Nanobody design against a mycobacterial carrier domain

The target is a carrier domain-containing protein from Mycobacteriaceae.

Target sequence: MNPLDQAILSVIASLAPDHMAPVTVDSYLVDDLGYDSPRKMELVAALENRLQMRLKDPEIPLETVGEVIGWVSRHVGETA

Starting nanobody, numbered sequentially along the chain: QVQLVESGGGLVQPGGSLRLSCAASRSISPGTLMGWYRQAPGKERESVASHLPEFSPIYADSVKGRFTISRDNAKNTVYLQMNSLKPEDTAVYYCTTYDFRTREESWGQGTQVTVSS

Computed backbone of the complex, before any changes:
């Protein structure tokens, strides 16, 4: 996992309501980390603010940490 | 383009301690992720510790409780305190940064840590 991916994971972990388990790329946002719709909105807003970019709605629902990382990383790669 | 230089590696006995340092060529912005990676021979590079200011540090499970990341902003330096070292900690250790605002990733050249009798 590269530094960008680790940075995104760090933000996801910081906003997770459930802190009982380690956060990995395989972790589920809802079932493992306790995210709900308001928390997912907070996560997107936090990432947009730090990156100073808009993140387009994903083509499919994002269920895992790894899927969120991939989605954000694609946006960063497209603007690089 | 921040230049990063690691130091403090070496040979140490199992159970020993080392403190790695990473000096940055210029001031690191407050929102920058600082991290340590390692790569053992024949293995993929892995994240060991990372710290995004205002959040708790994140550690690999294999080092949790033994390693501590910290930073000294006045010296533009990040540290990795490694305690209770084991042979499986043997690797080249790399300092990294990621700046969210500029979207720039930087890597040091690495410092060797060898844990052996």
């Amino acid at each position: 996992m590269n530094p960008l991916d680790q940075a995104i994971l760090s933000v996801i972990a910081s906003l997770a309501p459930d802190h009982m388990a380690p956060v990995t790329v395989d972790s589920y946002l809802v079932d493992d980390l306790g995210y709900d719709s308001p928390r997912k909105m907070e996560l997107v807003a936090a990432l947009e603010n730090r990156l100073q970019m808009r993140l387009k709605d994903p083509e499919i629902p994002l269920e895992t940490v790894g899927e969120v990382i991939g989605w954000v990383s694609r946006h960063v790669g497209e603007t690089a | 383009q921040v230049q990063l230089v690691e130091s403090g590696g070496g040979l140490v006995q199992p159970g020993g301690s080392l403190r790695l340092s990473c000096a940055a060529s210029r001031s690191i912005s407050p929102g920058t992720l600082m991290g340590w990676y390692r790569q053992a021979p024949g293995k993929e590079r892995e994240s060991v510790a990372s710290h995004l200011p205002e959040f708790s540090p994140i550690y690999a499970d294999s080092v949790k409780g033994r390693f501590t990341i910290s930073r000294d902003n006045a010296k533009n330096t990040v540290y990795l305190q490694m305690n209770s070292l084991k042979p499986e900690d043997t690797a080249v250790y790399y300092c990294t940064t990621y700046d969210f605002r500029t979207r720039e990733e930087s890597w040091g050249q690495g410092t060797q840590v060898t844990v052996s009798s």

Nothing here is measured; every structure and every effect on binding is a prediction.

1. Round 1 makes S50V, E54W and F55I in CDR2 of the starting design, the first template. Computed binding goes down sharply. In the template, S50 hydrogen-bonds to target Q6, E54 grazes target R50, and F55 lies against target V11, S14 and R50. The variant cannot be placed reliably on the target, so no single mutation can be blamed. The template stays.

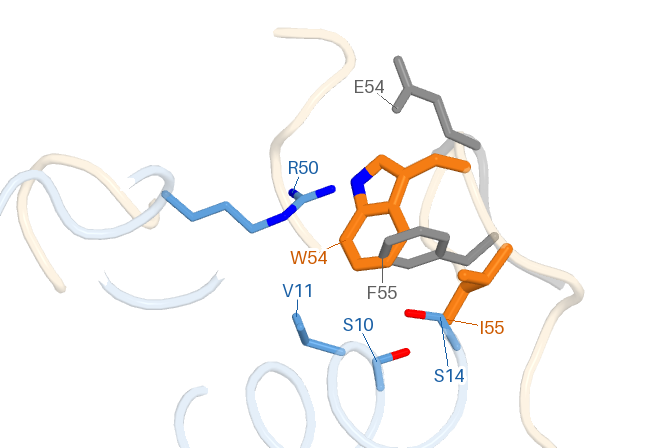
F55I and E54W, overlaid on the template's pose near target S10, V11, S14 and R50, with old side chains gray, new ones orange and target residues blue. The close-ups each come from a single predicted structure, whose polar contacts are dashed; only those that persist from model to model count as bonds in the text.

2. G31V in CDR1, with T97I and Y98I in CDR3, is predicted to be very damaging. G31 and T97 only brush the target, whereas the Y98 ring rests on target P3 and L4. Losing that ring could matter, as could putting a branched side chain on a flexible glycine site, but the modelled complex is too uncertain to tell.

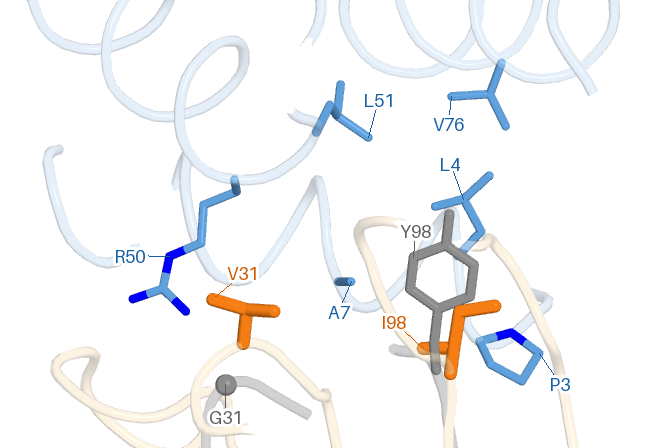
Y98I and G31V, with target P3, L4, A7 and R50.

3. The round combines L52F and F55Y in CDR2 with E105R in CDR3. Predicted affinity is much lower. All three original residues touch the target: L52 at S10 and R50, F55 at V11, S14 and R50, and E105 at P3. No dependable binding mode emerges, leaving both added bulk and the charge reversal as possible causes.

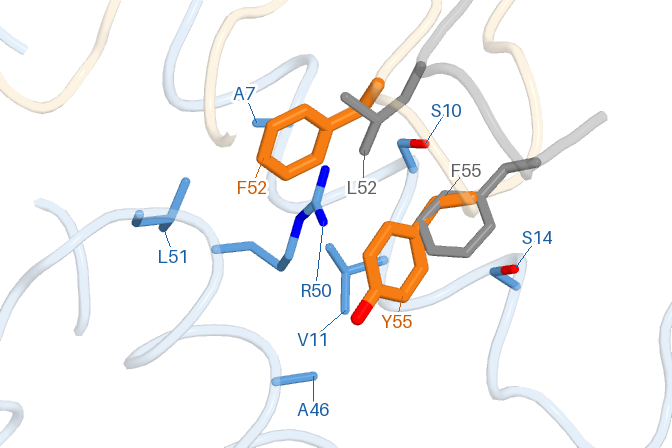
L52F and F55Y beside target S10, V11, S14 and R50.

4. G31S alone, in CDR1, is predicted to be tolerated, with no real change. Serine, like glycine, only skims target R50, and framework Y37 loses its packing against target M1. There seems to be room for a small side chain but nothing to gain from it, so the template keeps glycine.

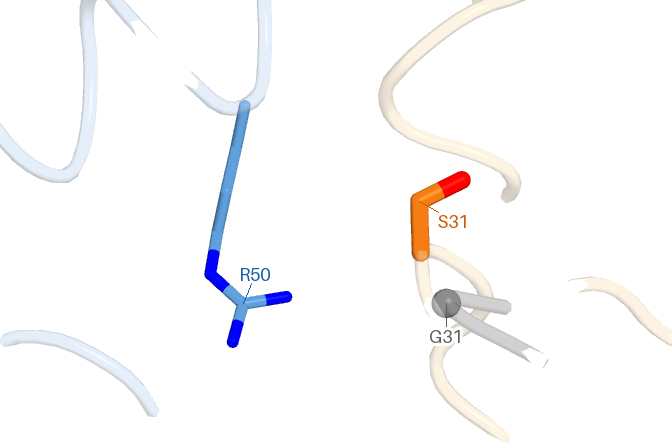
G31S next to target R50.

5. With L33T, F55W and T97V, one mutation in each CDR, the variant underperforms heavily in silico. L33 had covered target Q6 and A7. Threonine offers less nonpolar surface there, and tryptophan may be too large for the F55 site by target V11 and S14. Both ideas are tentative, since the variant has no trustworthy placement.

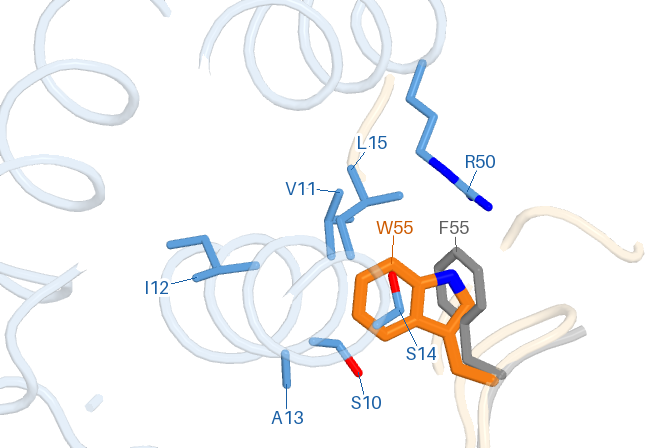
F55W, overlaid on the template's pose, with target S10, V11, S14 and R50.

6. Next come L33F in CDR1, L52T in CDR2 and R101D in CDR3. Computed binding goes up. F33 keeps leucine's contacts with target Q6 and A7 and also reaches target P3, a plausible gain because aromatic rings stack well on proline. T52 trades packing against target S10 and R50 for a hydrogen bond to that serine. D101 has no lasting contact, but it replaces an arginine that grazed target R50, so it may relieve repulsion between positive charges. Elsewhere, the backbones of binder G31 and P53 now hydrogen-bond to target R50, and that of S56 to target S14. Y37 stops packing against target M1 and P3, and S50 loses its bond to target Q6. The credit cannot be divided, and all three mutations enter the template.

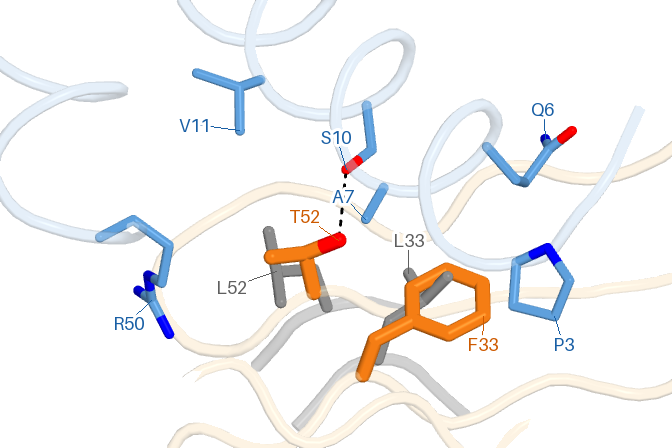
L33F and L52T, with target P3, Q6, A7, S10 and R50.

7. On the new template, F33L, S56L in CDR2 and R103L in CDR3 give lower predicted affinity. L33 still touches target P3, Q6 and A7, and L56 adds packing against target S14 and a backbone hydrogen bond to target S10. R103, however, had hydrogen-bonded to the target's L51 backbone and T79, and leucine merely leans on target V76 and A80. T52 also loses its bond to target S10. The lost polar contacts may outweigh the new packing, and nothing is carried forward.

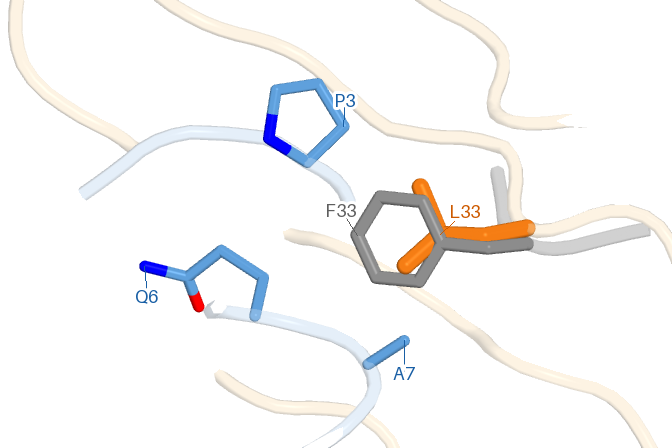
F33L against target P3, Q6 and A7.

8. Reverting two positions with F33L and T52L, and adding F100Y in CDR3, is predicted to be strongly damaging. F100 sits among target A7, R50 and L51, of which tyrosine keeps only L51. L33 drops target Q6, L52 packs against target A7, S10 and R50, and binder E54 loses its salt bridge to target R50. The added hydroxyl may fit poorly in a largely nonpolar site, though this round does not isolate it.

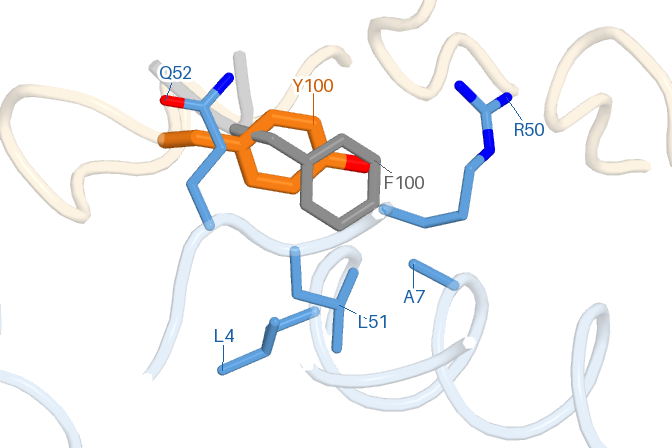
F100Y among target L4, A7, R50 and L51.

9. The single CDR2 mutation S50N underperforms in silico. The template's serine hardly reaches target Q6, while asparagine packs against it. The contacts do not explain the decline; the larger amide may simply be harder to accommodate. Serine stays.

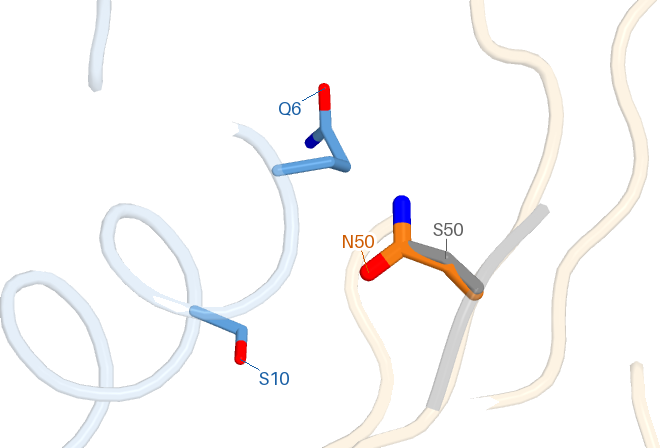
S50N near target Q6 and S10.

10. Y98S, alone in CDR3, sends computed binding far down. In the template the tyrosine lies against target L4, and with serine the nanobody finds no convincing position. This suggests that the ring provides important hydrophobic cover, or supports the shape of CDR3.

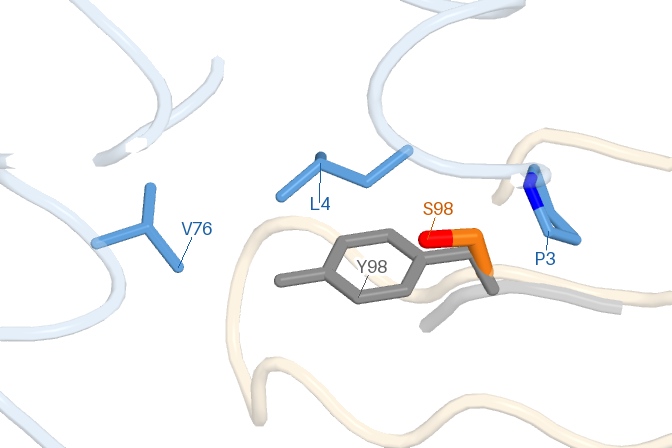
Y98S with target P3, L4 and V76.

11. This round makes G31W and F33Q in CDR1 and T52Y in CDR2. Predicted affinity is far lower. In the template, the G31 backbone bonds to target R50, T52 bonds to target S10, and F33 covers target P3, Q6 and A7. Large rings at the two small sites could crowd the interface, while glutamine gives up an aromatic face. The new contacts cannot be modelled with confidence.

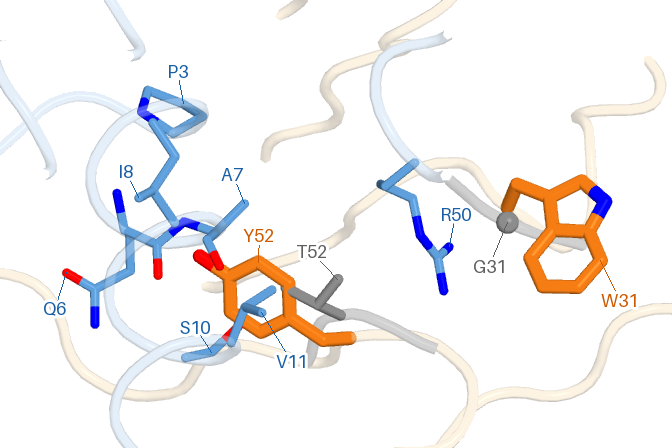
T52Y and G31W, overlaid on the template's pose, near target A7, S10, V11 and R50.

12. G31D and F33M in CDR1, together with Y98N in CDR3, are predicted to be highly damaging. No reliable complex is available to inspect. Removing the Y98 ring from target L4 could be enough, as in round 10, but the changes facing target R50 and the target's P3, Q6 and A7 patch may contribute.

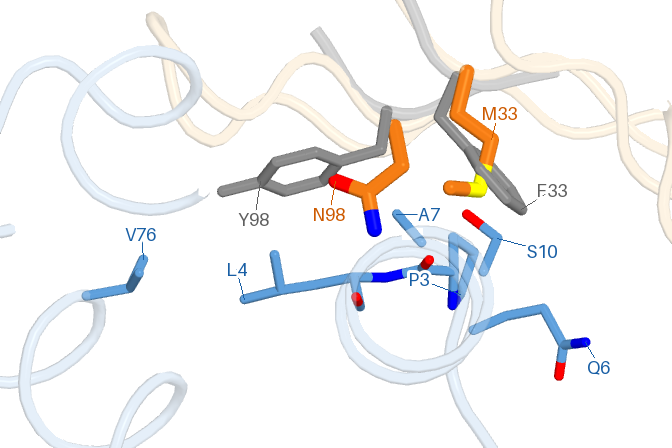
F33M and Y98N, overlaid on the template's pose, with target P3, L4, Q6 and A7.

13. T52L in CDR2 is joined by F100Y and R103K in CDR3, and computed binding drops steeply. The nanobody shifts on the target. L52 again meets target A7, S10 and R50, and Y100 again lacks phenylalanine's contact with target A7. K103 touches target V76 and keeps the hydrogen bond to target T79, but loses the one to the target's L51 backbone. Weaker anchoring of CDR3 is a plausible cause.

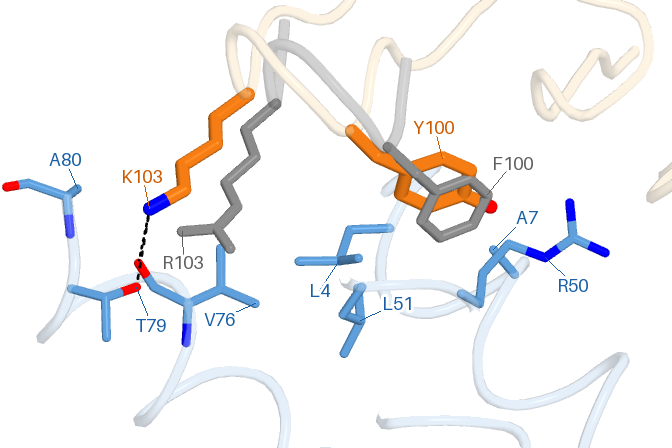
F100Y and R103K, with target A7, R50, L51, V76 and T79.

14. For E54L alone, in CDR2, predicted affinity is much lower. The template's glutamate forms a salt bridge with target R50, which uncharged leucine cannot make, and the variant's placement becomes uncertain. The charge pair probably helps hold CDR2 against the target helix.

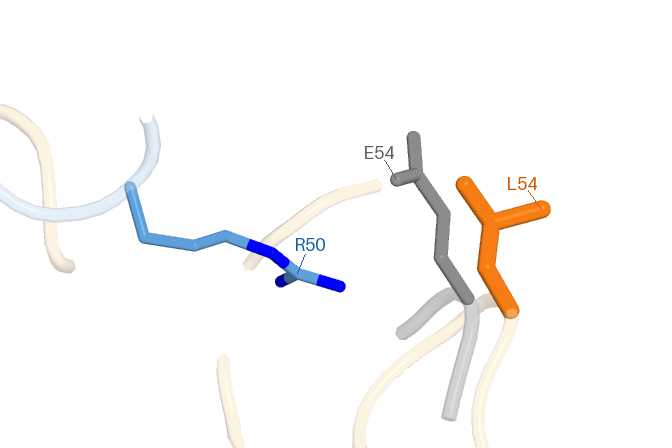
E54L beside target R50.

15. F55Y, this time alone, leaves computed binding about level. Both rings rest on target V11 and S14, so this CDR2 site appears to accept a hydroxyl without benefiting from it. That makes F55Y a less likely cause of the loss in round 3, although the template differs. Phenylalanine is retained.

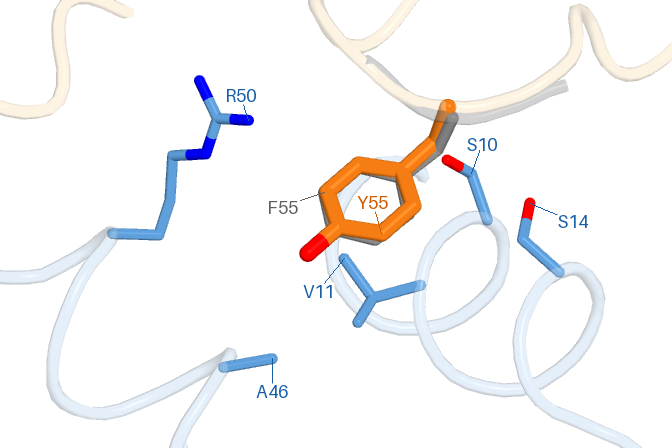
F55Y with target S10, V11, S14 and R50.

16. The CDR3 mutation Y98R underperforms by a wide margin in silico. A long, charged side chain replaces the ring beside target L4, and no credible binding mode remains. Taken with serine, and with isoleucine and asparagine in combinations, this suggests that the site needs a broad aromatic surface and that length is no substitute.

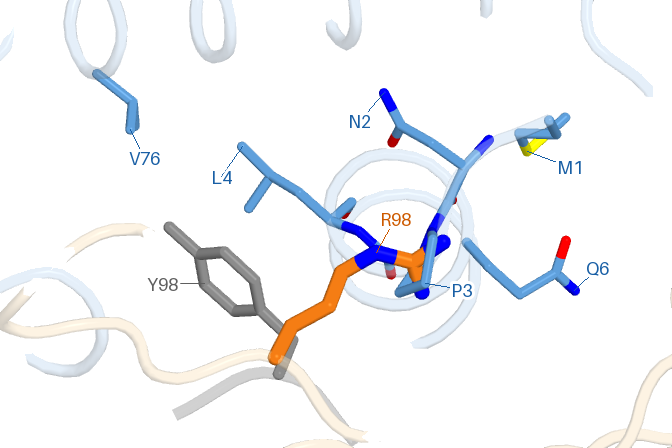
Y98R, overlaid on the template's pose, near target P3, L4 and V76.

17. F33L, P53F and F100Y, one in each CDR, are predicted to be severely damaging. The P53 backbone had hydrogen-bonded to target R50, and replacing rigid proline may reshape that turn. The other two mutations alter the rings that meet target A7, and both also appear in the round 8 variant. The complex is too poorly defined to separate these effects.

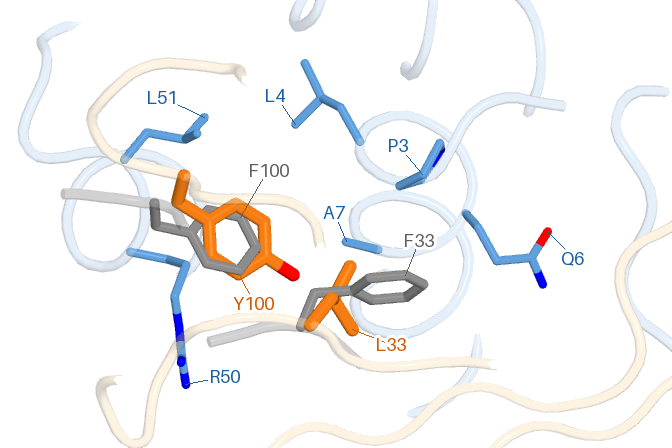
F100Y and F33L, overlaid on the template's pose, with target P3, A7, R50 and L51.

18. T52L by itself, in CDR2, is predicted to be advantageous. Leucine gives up threonine's hydrogen bond to target S10 and packs against target A7, S10 and R50. F55 gains contact with target R50, while R103 loses its bond to target T79. Filling the space between the target helices seems worth more than those hydrogen bonds. By inference, the gain in round 6 comes from L33F, R101D or both, and the losses in rounds 8 and 13 from their other mutations, with F100Y common to the two. L52 enters the template.

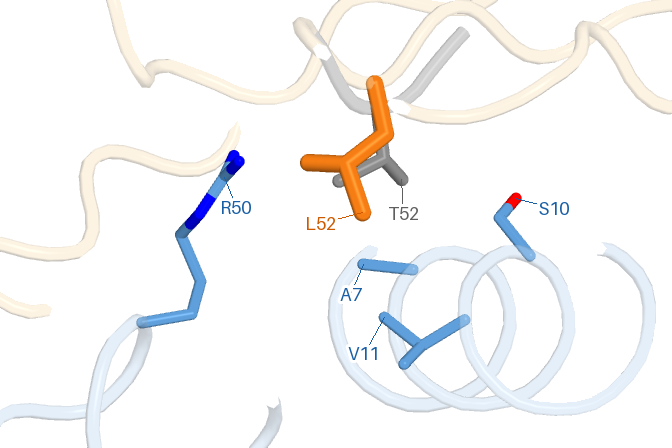
T52L among target A7, S10, V11 and R50.

19. With I58E in CDR2, predicted affinity is essentially unchanged. Isoleucine touches target S10, and glutamate keeps that contact while reaching target A13. Its methylene groups may supply enough packing for this site to tolerate a charge. The template keeps I58.

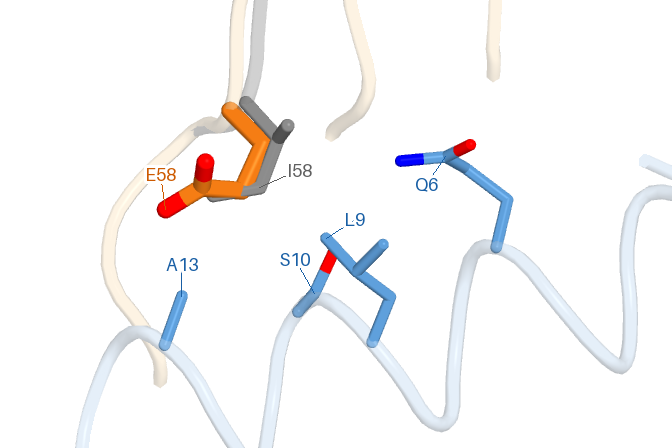
I58E near target Q6, L9, S10 and A13.

The best design is the round 18 template. It differs from the start by L33F and R101D, and its predicted affinity is much higher.

Final sequence: QVQLVESGGGLVQPGGSLRLSCAASRSISPGTFMGWYRQAPGKERESVASHLPEFSPIYADSVKGRFTISRDNAKNTVYLQMNSLKPEDTAVYYCTTYDFDTREESWGQGTQVTVSS

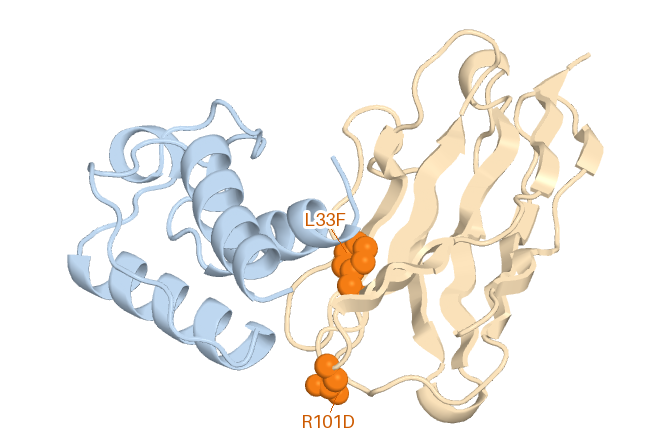
The final complex, with the target pale blue, the binder pale orange and the side chains changed by L33F and R101D as orange spheres.

The predictions favor a binder that covers the target helix from P3 to S14 with aromatic and nonpolar side chains: F33 over target P3, Q6 and A7, Y98 on target L4, and phenylalanine or tyrosine at 55 on target V11 and S14. Binder L52 and F100 span the gap from target A7 to target R50. Framework Y37 hydrogen-bonds to the backbone of target M1 and N2, and binder T96, E105 and W107 surround target P3.

Target R50 is the polar focus of the modelled interface, taking a salt bridge from E54 and hydrogen bonds from the G31 and P53 backbones. Nearby, R103 bonds to the target's L51 backbone. Aspartate at binder 101 may suit this positive neighborhood, although its benefit is never separated from that of F33. There is some freedom at binder 31, which accepts serine, and at 58, which accepts glutamate.

On the binder, the predictions most clearly disfavor removing the ring at 98 or the acid at 54, and less strongly asparagine at 50 or threonine at 52. Tyrosine at 100, replacements for R103, polar residues at 33 and large rings at 31, 52 or 53 also look best avoided, though they appear only in combinations.